Student: The target is ribonuclease BN from Pseudomonadota: MNVRVLGCSGAISSASDAAHDPGGTTALLVDEDILIDAGTGVAVLTDDELALVDHVFLTHSHLDHIAYLPLMIDAVGDARDTPVTVHASRATLDILQAHIFNNLIWPDFTRIPSPDAPGVRFEALETGEHVTLNGRTVTGLPARHTVPSMGFAITSDTACLAFSGDTTSNPEFWATVCALPGLRHVIVETAYPDAQIALAHAAHHYCPSLVADDLRGVQMKAELLISHLKPPHGAQILDELRAALPGVSLRALRAGEVLIL

The starting nanobody, numbered sequentially, is: QLQLVESGGGLVQPGGSLRLSCAASGFTFSDYAMAWVRQPHGKGLEYIATINEDSTDIWYSDSVKGRFTISRDNAKNTLYLQMNSLKPEDTAMYYCARLDVGEGPYGKEYKGQGTQVTVSS

Predicted structure:
């Protein structure tokens, strides 16, 4: 099972953080056919690659995680005989229907080209539920964000990767992922440095001390891959994480990398 | 014009109590998360408590947890900090802060002028 990082940025930024290039906003490609979030990172895919995506899993409805979803559904319509299936919480799917796929912002591809053969199909997936797709299982994980949100665990026959999505302090997330068999990597957001802890709380994101607090007394054997770094603070955030978690293997997630599981 | 006016500071003995208030004006108070931040003389800022718009999400630093209580009254546009079991280490200038959050790098904080709290025997 291959997980390709199409983008892992928390924002579009013209300012360079020379230590890290997160690419576009959040999108992960599992093999050829499963997309986890549809941020601006999707733009690196060719038309042929886009047409192979059968399933999209969304953490939440914020624009930096959905920006390419309407555009890709339209772009692949002529190349596909079957709908793209979007998996998300009912709350997230209702937001997409009301505010995006409403014939005002974007055509309602849940009924276009026809109700019997739509461009997109919505399938509700809640925290703790799972979907198995050709030997790969995607399971909803708990998250705490400003809108309804979840993370995902992606499990092959031999290994597991956990993805936090956007979240603030959530001990339930860590208790859940540390119980997963074969856990090799945890992709966890850390959007703010510790100097901005009040903003991290208010925006429902992590800063390094909040990650460290949640891992107190937890034996983390998996490698932490730090995502959603906000320029210009990327290097500072990583330094603070290393100082607070000296026994934990961690590094920045990089756009374009492939995790082999 | 945005205004945050802190009051209720003063001199108190160790083990004493104080209640700080922050009067907000010039903006819709109920739309913003709020914080208390303190600065001991010659030291950096320490965020000690945050509260969201409807008081359903509250955070305390370990240094004040169990002793301090943040609250807000949206009808009166006022933020509060109840400080109990005060220690000499709590001596600082206390600021009320409005938290302007956004997705991405663009969060901002707006502080008032502060109120002095001095804990001394």
């Amino acid at each position: 099972m291959n997980v390709r990082v199409l983008g892992c940025s928390g924002a579009i930024s013209s300012a360079s953080d020379a230590a890290h290039d997160p690419g576009g906003t959040t999108a992960l490609l599992v093999d050829e056919d499963i997309l986890i979030d549809a941020g601006t990172g999707v733009a690196v895919l060719t038309d042929d690659e886009l047409a192979l995506v059968d399933h999209v899993f969304l953490t939440h409805s914020h624009l930096d995680h959905i920006a390419y979803l309407p555009l890709m559904i339209d772009a692949v319509g002529d190349a596909r005989d079957t709908p793209v299936t979007v998996h998300a919480s009912r709350a997230t799917l209702d937001i997409l229907q009301a505010h995006i796929f409403n014939n005002l912002i974007w055509p309602d591809f849940t009924r276009i080209p026809s109700p019997d053969a739509p461009g997109v199909r919505f399938e509700a997936l809640e925290t703790g539920e799972h979907v198995t797709l050709n030997g790969r299982t995607v399971t909803g994980l708990p998250a705490r964000h400003t809108v309804p949100s979840m993370g995902f665990a992606i499990t092959s026959d031999t290994a597991c990767l956990a993805f936090s999505g956007d979240t603030t302090s959530n001990p339930e997330f860590w208790a859940t992922v540390c119980a997963l068999p074969g856990l090799r990597h945890v992709i966890v957001e850390t959007a703010y440095p510790d100097a901005q802890i009040a903003l991290a709380h208010a925006a429902h994101h992590y800063c390094p001390s909040l990650v460290a607090d949640d891992l107190r007394g937890v034996q983390m054997k998996a490698e932490l891959l730090i995502s959603h770094l906000k320029p210009p603070h990327g290097a500072q955030i990583l330094d603070e994480l290393r100082a607070a978690l000296p026994g934990v293997s961690l590094r920045a997630l990089r756009a374009g990398e492939v995790l082999i599981l | 014009q945005l205004q945050l006016v802190e009051s209720g500071g003063g001199l108190v003995q160790p083990g004493g109590s104080l209640r700080l208030s922050c009067a907000a004006s010039g903006f819709t108070f109920s739309d913003y998360a709020m914080a208390w931040v303190r600065q001991p003389h010659g030291k950096g800022l320490e965020y000690i408590a945050t509260i969201n718009e409807d008081s359903t999400d509250i955070w305390y630093s370990d240094s004040v947890k169990g002793r301090f209580t943040i609250s807000r009254d949206n009808a009166k546009n006022t933020l509060y900090l109840q400080m109990n079991s005060l220690k000499p280490e709590d001596t600082a200038m206390y600021y009320c802060a409005r938290l302007d959050v956004g997705e991405g790098p663009y969060g901002k904080e707006y502080k008032g002028q502060g109120t002095q709290v001095t804990v001394s025997s």

All structures and binding effects here are computed, not measured.

The first round changes the binder's G to D at position 104 and G to W at position 107. G104 makes a backbone hydrogen bond to target K230, and G107 grazes target L199. What happens?

Tutor: Predicted affinity decreases, and no reliable pose emerges. One or both sites may lack room for a side chain. The starting design remains the template, the best so far.

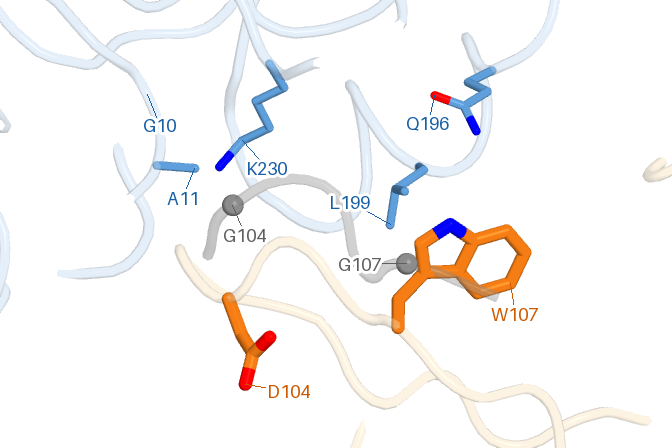
G to D at position 104 and G to W at position 107 near target K230 and L199, with old side chains gray, new ones orange and target residues blue. Each close-up shows one of several predicted models, with close polar atoms joined by dashes; the text counts only contacts that most of the models share.

Student: What about D to R at position 100, which only brushes target L199?

Tutor: This mutation is predicted to impair binding. The pose is uncertain, so contacts cannot explain it, though reversing the charge might disturb the binder's CDR3 loop.

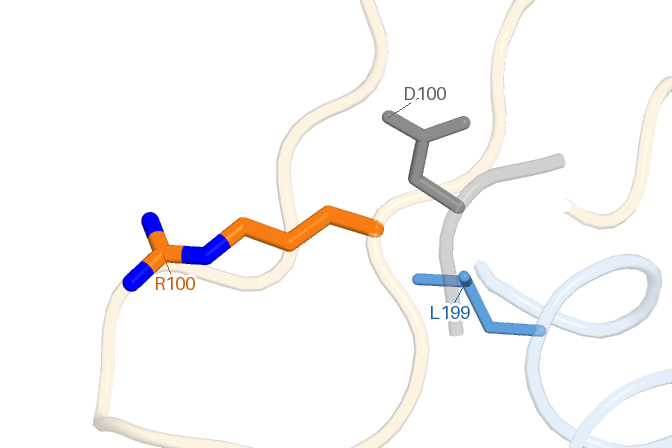
D to R at position 100, beside target L199.

Student: Next come V to L at position 101 and G to E at position 104. V101 rests against target A202 and A203, while G104 bonds to target K230.

Tutor: Predicted affinity decreases, with no dependable pose. Either larger side chain could crowd the interface.

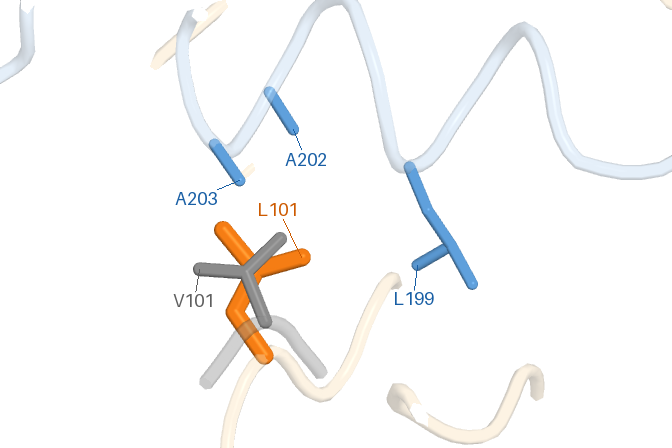
V to L at position 101, with target L199, A202 and A203.

Student: And K to W at position 108, where lysine lightly touches target L199?

Tutor: It is predicted to impair binding. Tryptophan still only skims target L199, and binder E109 stops packing there. That loss may outweigh gains elsewhere, including a salt bridge from binder E103 to target K230.

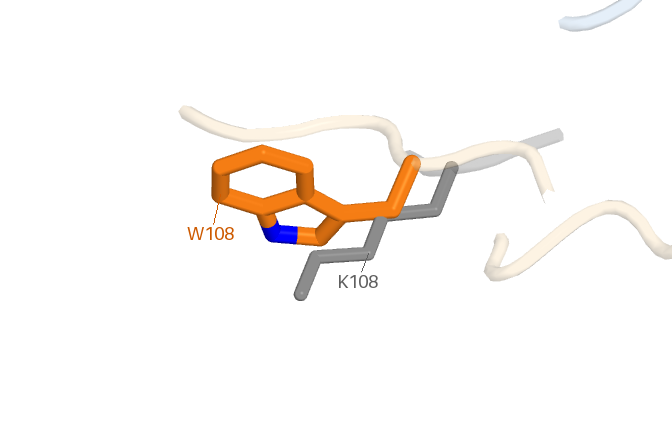
K to W at binder position 108.

Student: Take G to M at position 104 with K to E at position 108. The old residues bond to target K230 and graze target L199, respectively.

Tutor: Predicted affinity decreases, and the binder cannot be placed reliably. Every replacement of G104 has fared poorly, suggesting that glycine's size or flexibility matters, but each comes with a second mutation.

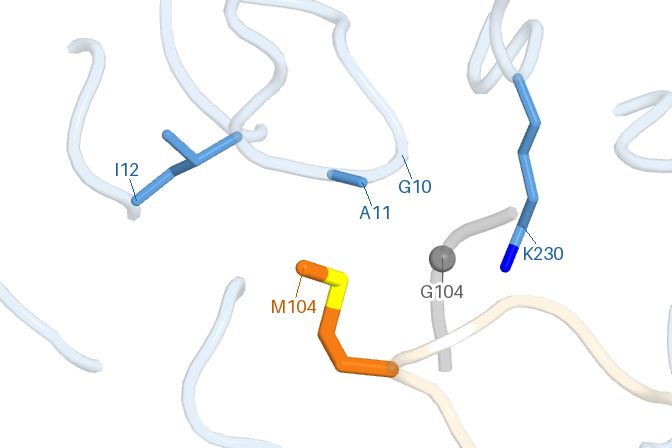
G to M at position 104, overlaid on the earlier pose near target G10, A11, I12 and K230.

Student: How about P to S at position 105 and Y to D at position 106? P105 brushes target A11, K230 and P231, and Y106 has no stable contact.

Tutor: Predicted affinity increases, making this the template. S105 forms a backbone hydrogen bond to target K230, and D106 hydrogen bonds to target H233. Removing proline may free the backbone, while aspartate suits a histidine partner, but their contributions cannot be separated.

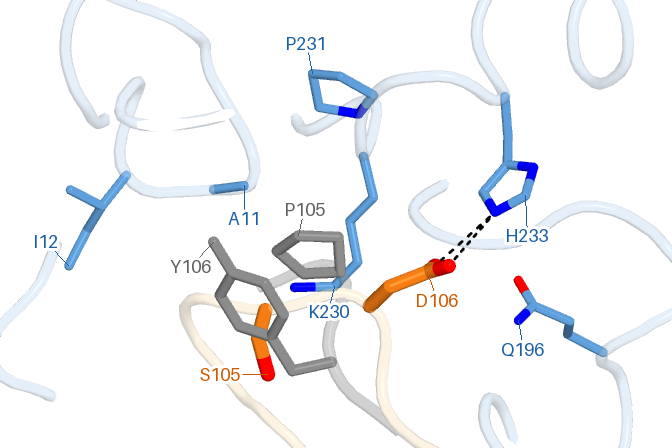
P to S at position 105 and Y to D at position 106, near target Q196, K230 and H233.

Student: Now E to K at position 53 and S to P at position 55, in CDR2. Neither old residue steadily contacts the target.

Tutor: The pair is predicted to improve binding and joins the template. Neither new residue makes steady contact, but binder N52 gains a hydrogen bond to the backbone of target A202. The benefit may come indirectly, through loop shape.

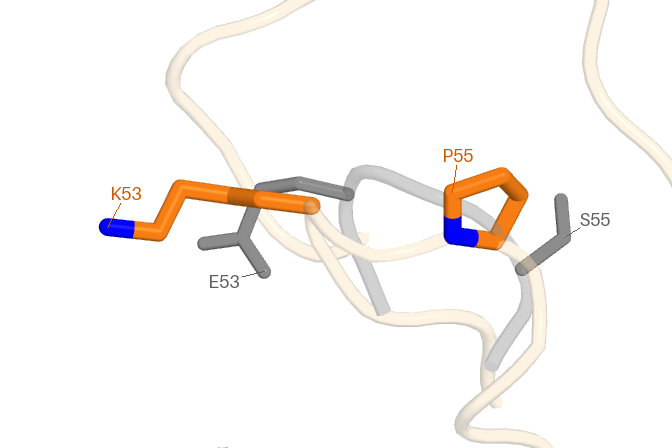
E to K at position 53 and S to P at position 55 in the binder.

Student: What of W to V at position 59 and G to I at position 107? W59 lies against target I197 and H201, hydrogen bonding to the latter, and G107 skims target L199.

Tutor: Predicted affinity decreases sharply, leaving no trustworthy pose. Valine lacks tryptophan's broad ring and hydrogen bond donor, a plausible cause, although isoleucine could also crowd the loop.

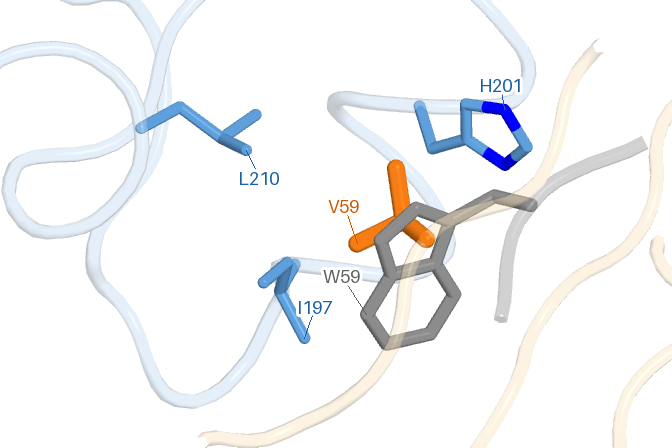
W to V at position 59, with target I197 and H201.

Student: Then V to Y at position 101 and K to W at position 108? V101 sits on target A202 and A203, and K108 hardly reaches target L199.

Tutor: Together they are predicted to impair binding. Y101 packs against target A203 and W108 against target A202, but the pose shifts. Binder Y47, L99 and G102 lose contacts with target I197, A198 and K230, respectively. The large rings may push the binder out of place.

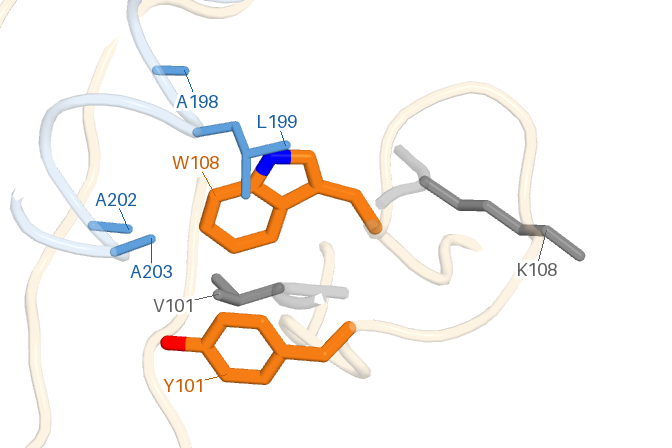
V to Y at position 101 and K to W at position 108, near target A202 and A203.

Student: Consider G to P at position 102, whose backbone hydrogen bonds to target Y192 and K230.

Tutor: Predicted affinity is essentially unchanged, so the template keeps glycine. Proline only grazes those residues, but binder V101 gains packing against target L199, which may compensate.

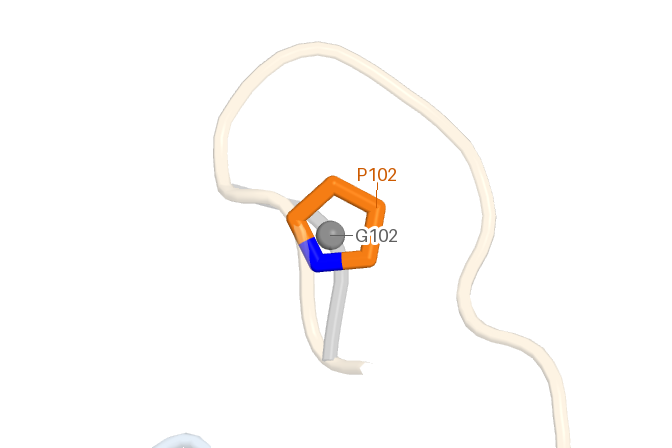
G to P at binder position 102.

Student: Next are L to Y at position 99 and E to L at position 103. L99 packs against target A198 and L199. E103 lies against target H62, near the like-charged target D166, and hydrogen bonds to target H205 and, by its backbone, target K230.

Tutor: There is a large decrease in predicted affinity. Y99 retains target A198, but L103 has no stable contact. The pose moves, and despite new bonds from CDR2, binder G102 and S105 lose theirs to target K230. Leucine probably suits this polar site poorly, though tyrosine's bulk may contribute.

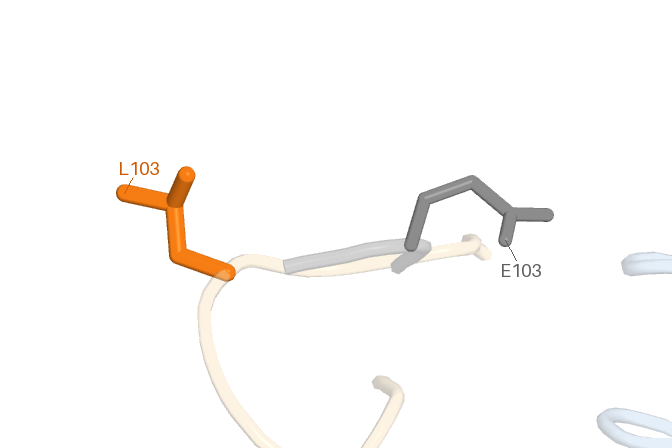
E to L at position 103, with the old binder overlaid on the new pose.

Student: And G to R at position 102, where glycine has those backbone bonds to target Y192 and K230?

Tutor: Arginine is predicted to improve binding and enters the template. Both backbone bonds persist and nothing new appears, so the contacts do not explain the gain.

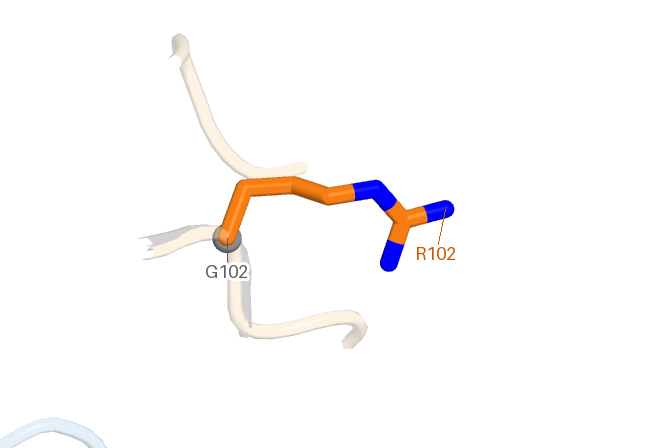
G to R at binder position 102.

Student: What about S to D at position 105 with G to E at position 107? S105 has its backbone bond to target K230, and G107 brushes target Y192, Q196 and L199.

Tutor: Predicted affinity decreases greatly. Neither new residue holds a contact. Binder R102 and E103 lose backbone bonds to target K230, as does binder G104 to target I12. Extra acids flanking binder D106 may distort the loop through repulsion.

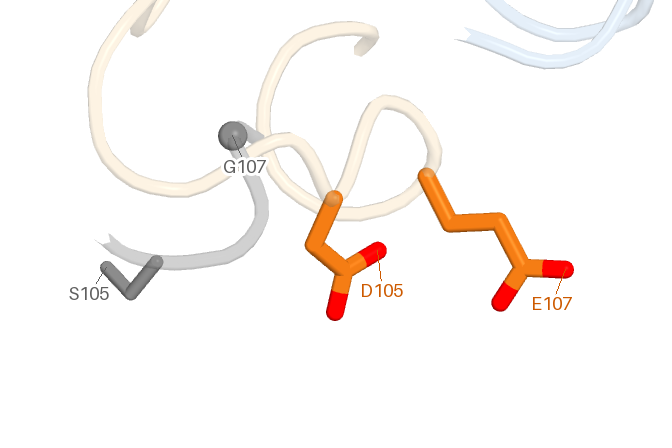
S to D at position 105 and G to E at position 107, with the old binder overlaid on the new pose.

Student: How do D to Y at position 57 and E to D at position 103 fare? D57 hydrogen bonds to target H204, and E103 engages target H62, H205 and K230.

Tutor: They are predicted to impair binding. Y57 packs against target H204 instead of bonding. D103 keeps only the backbone bond to target K230, and binder R102 loses its bond to target Y192. Aspartate may be too short to reach the histidines, though either mutation could be responsible.

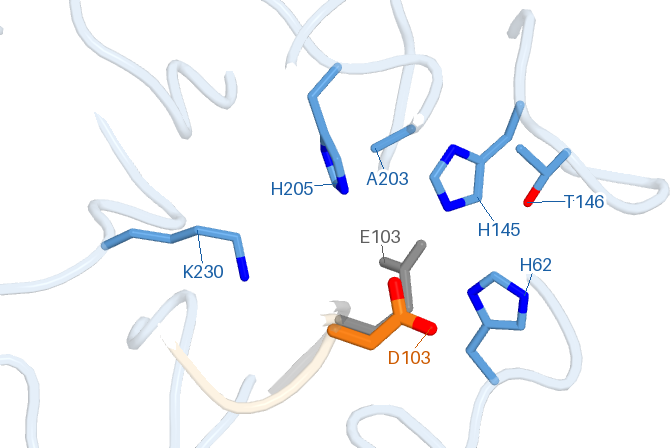
E to D at position 103, with target H62, H205 and K230.

Student: And D to E at position 57 with S to D at position 105? The old residues bond to target H204 and K230, respectively.

Tutor: This round is predicted to impair binding severely. E57 merely grazes target H204. D105 keeps its backbone bond, but binder D106 loses packing against target H233. Glutamate may be too long, or the added charge at 105 may unsettle the loop.

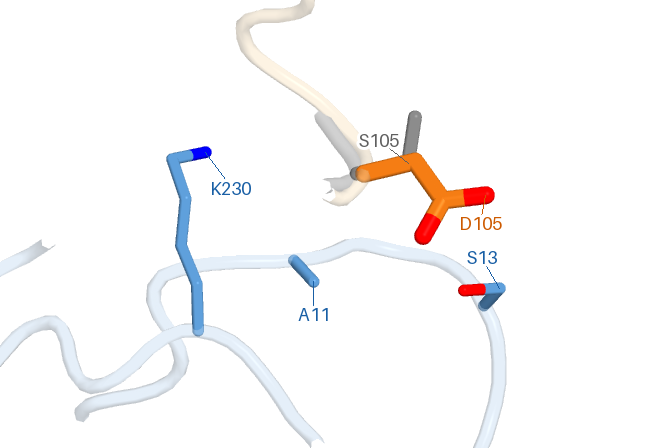
S to D at position 105, near target A11, S13 and K230.

Student: Which design comes out best overall?

Tutor: The last template, with predicted affinity far above the start, carries K53, P55, R102, S105 and D106: QLQLVESGGGLVQPGGSLRLSCAASGFTFSDYAMAWVRQPHGKGLEYIATINKDPTDIWYSDSVKGRFTISRDNAKNTLYLQMNSLKPEDTAMYYCARLDVREGSDGKEYKGQGTQVTVSS

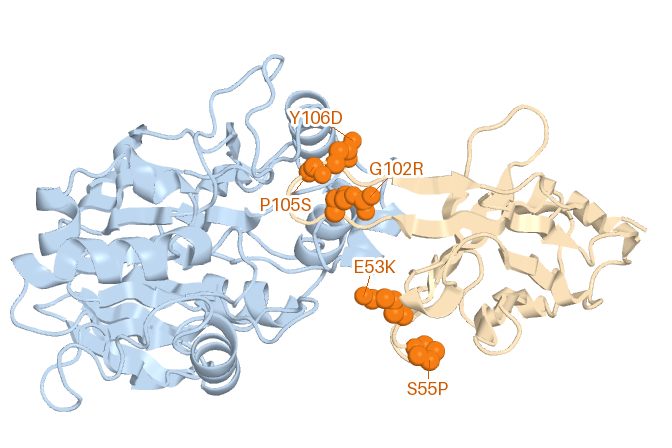
The final complex, with the target pale blue, the binder pale orange and side chains that differ from the start as orange spheres.

Student: What does this target want from a binder?

Tutor: The predictions favor covering the target's helical stretch from I197 to A203 with binder Y47, T50, W59, L99, V101 and E109. Tryptophan at 59 supplies both packing and a hydrogen bond, while modest aliphatic side chains seem to suit 99 and 101.

They also favor polar groups with suitable reach: binder D57 for target H204, E103 for target H62 and H205, D106 for target Q196 and H233, and N52 for the backbone of target A202. The binder's backbone from 102 to 105 holds target Y192, K230 and I12, with arginine preferred at 102.

The predictions discourage tryptophan at 108. Less certainly, because these mutations come only in pairs, they discourage replacing glycine at 104 or 107, adding an acid at 105, shrinking 59, enlarging 99 or 101, and altering the acids at 57 and 103.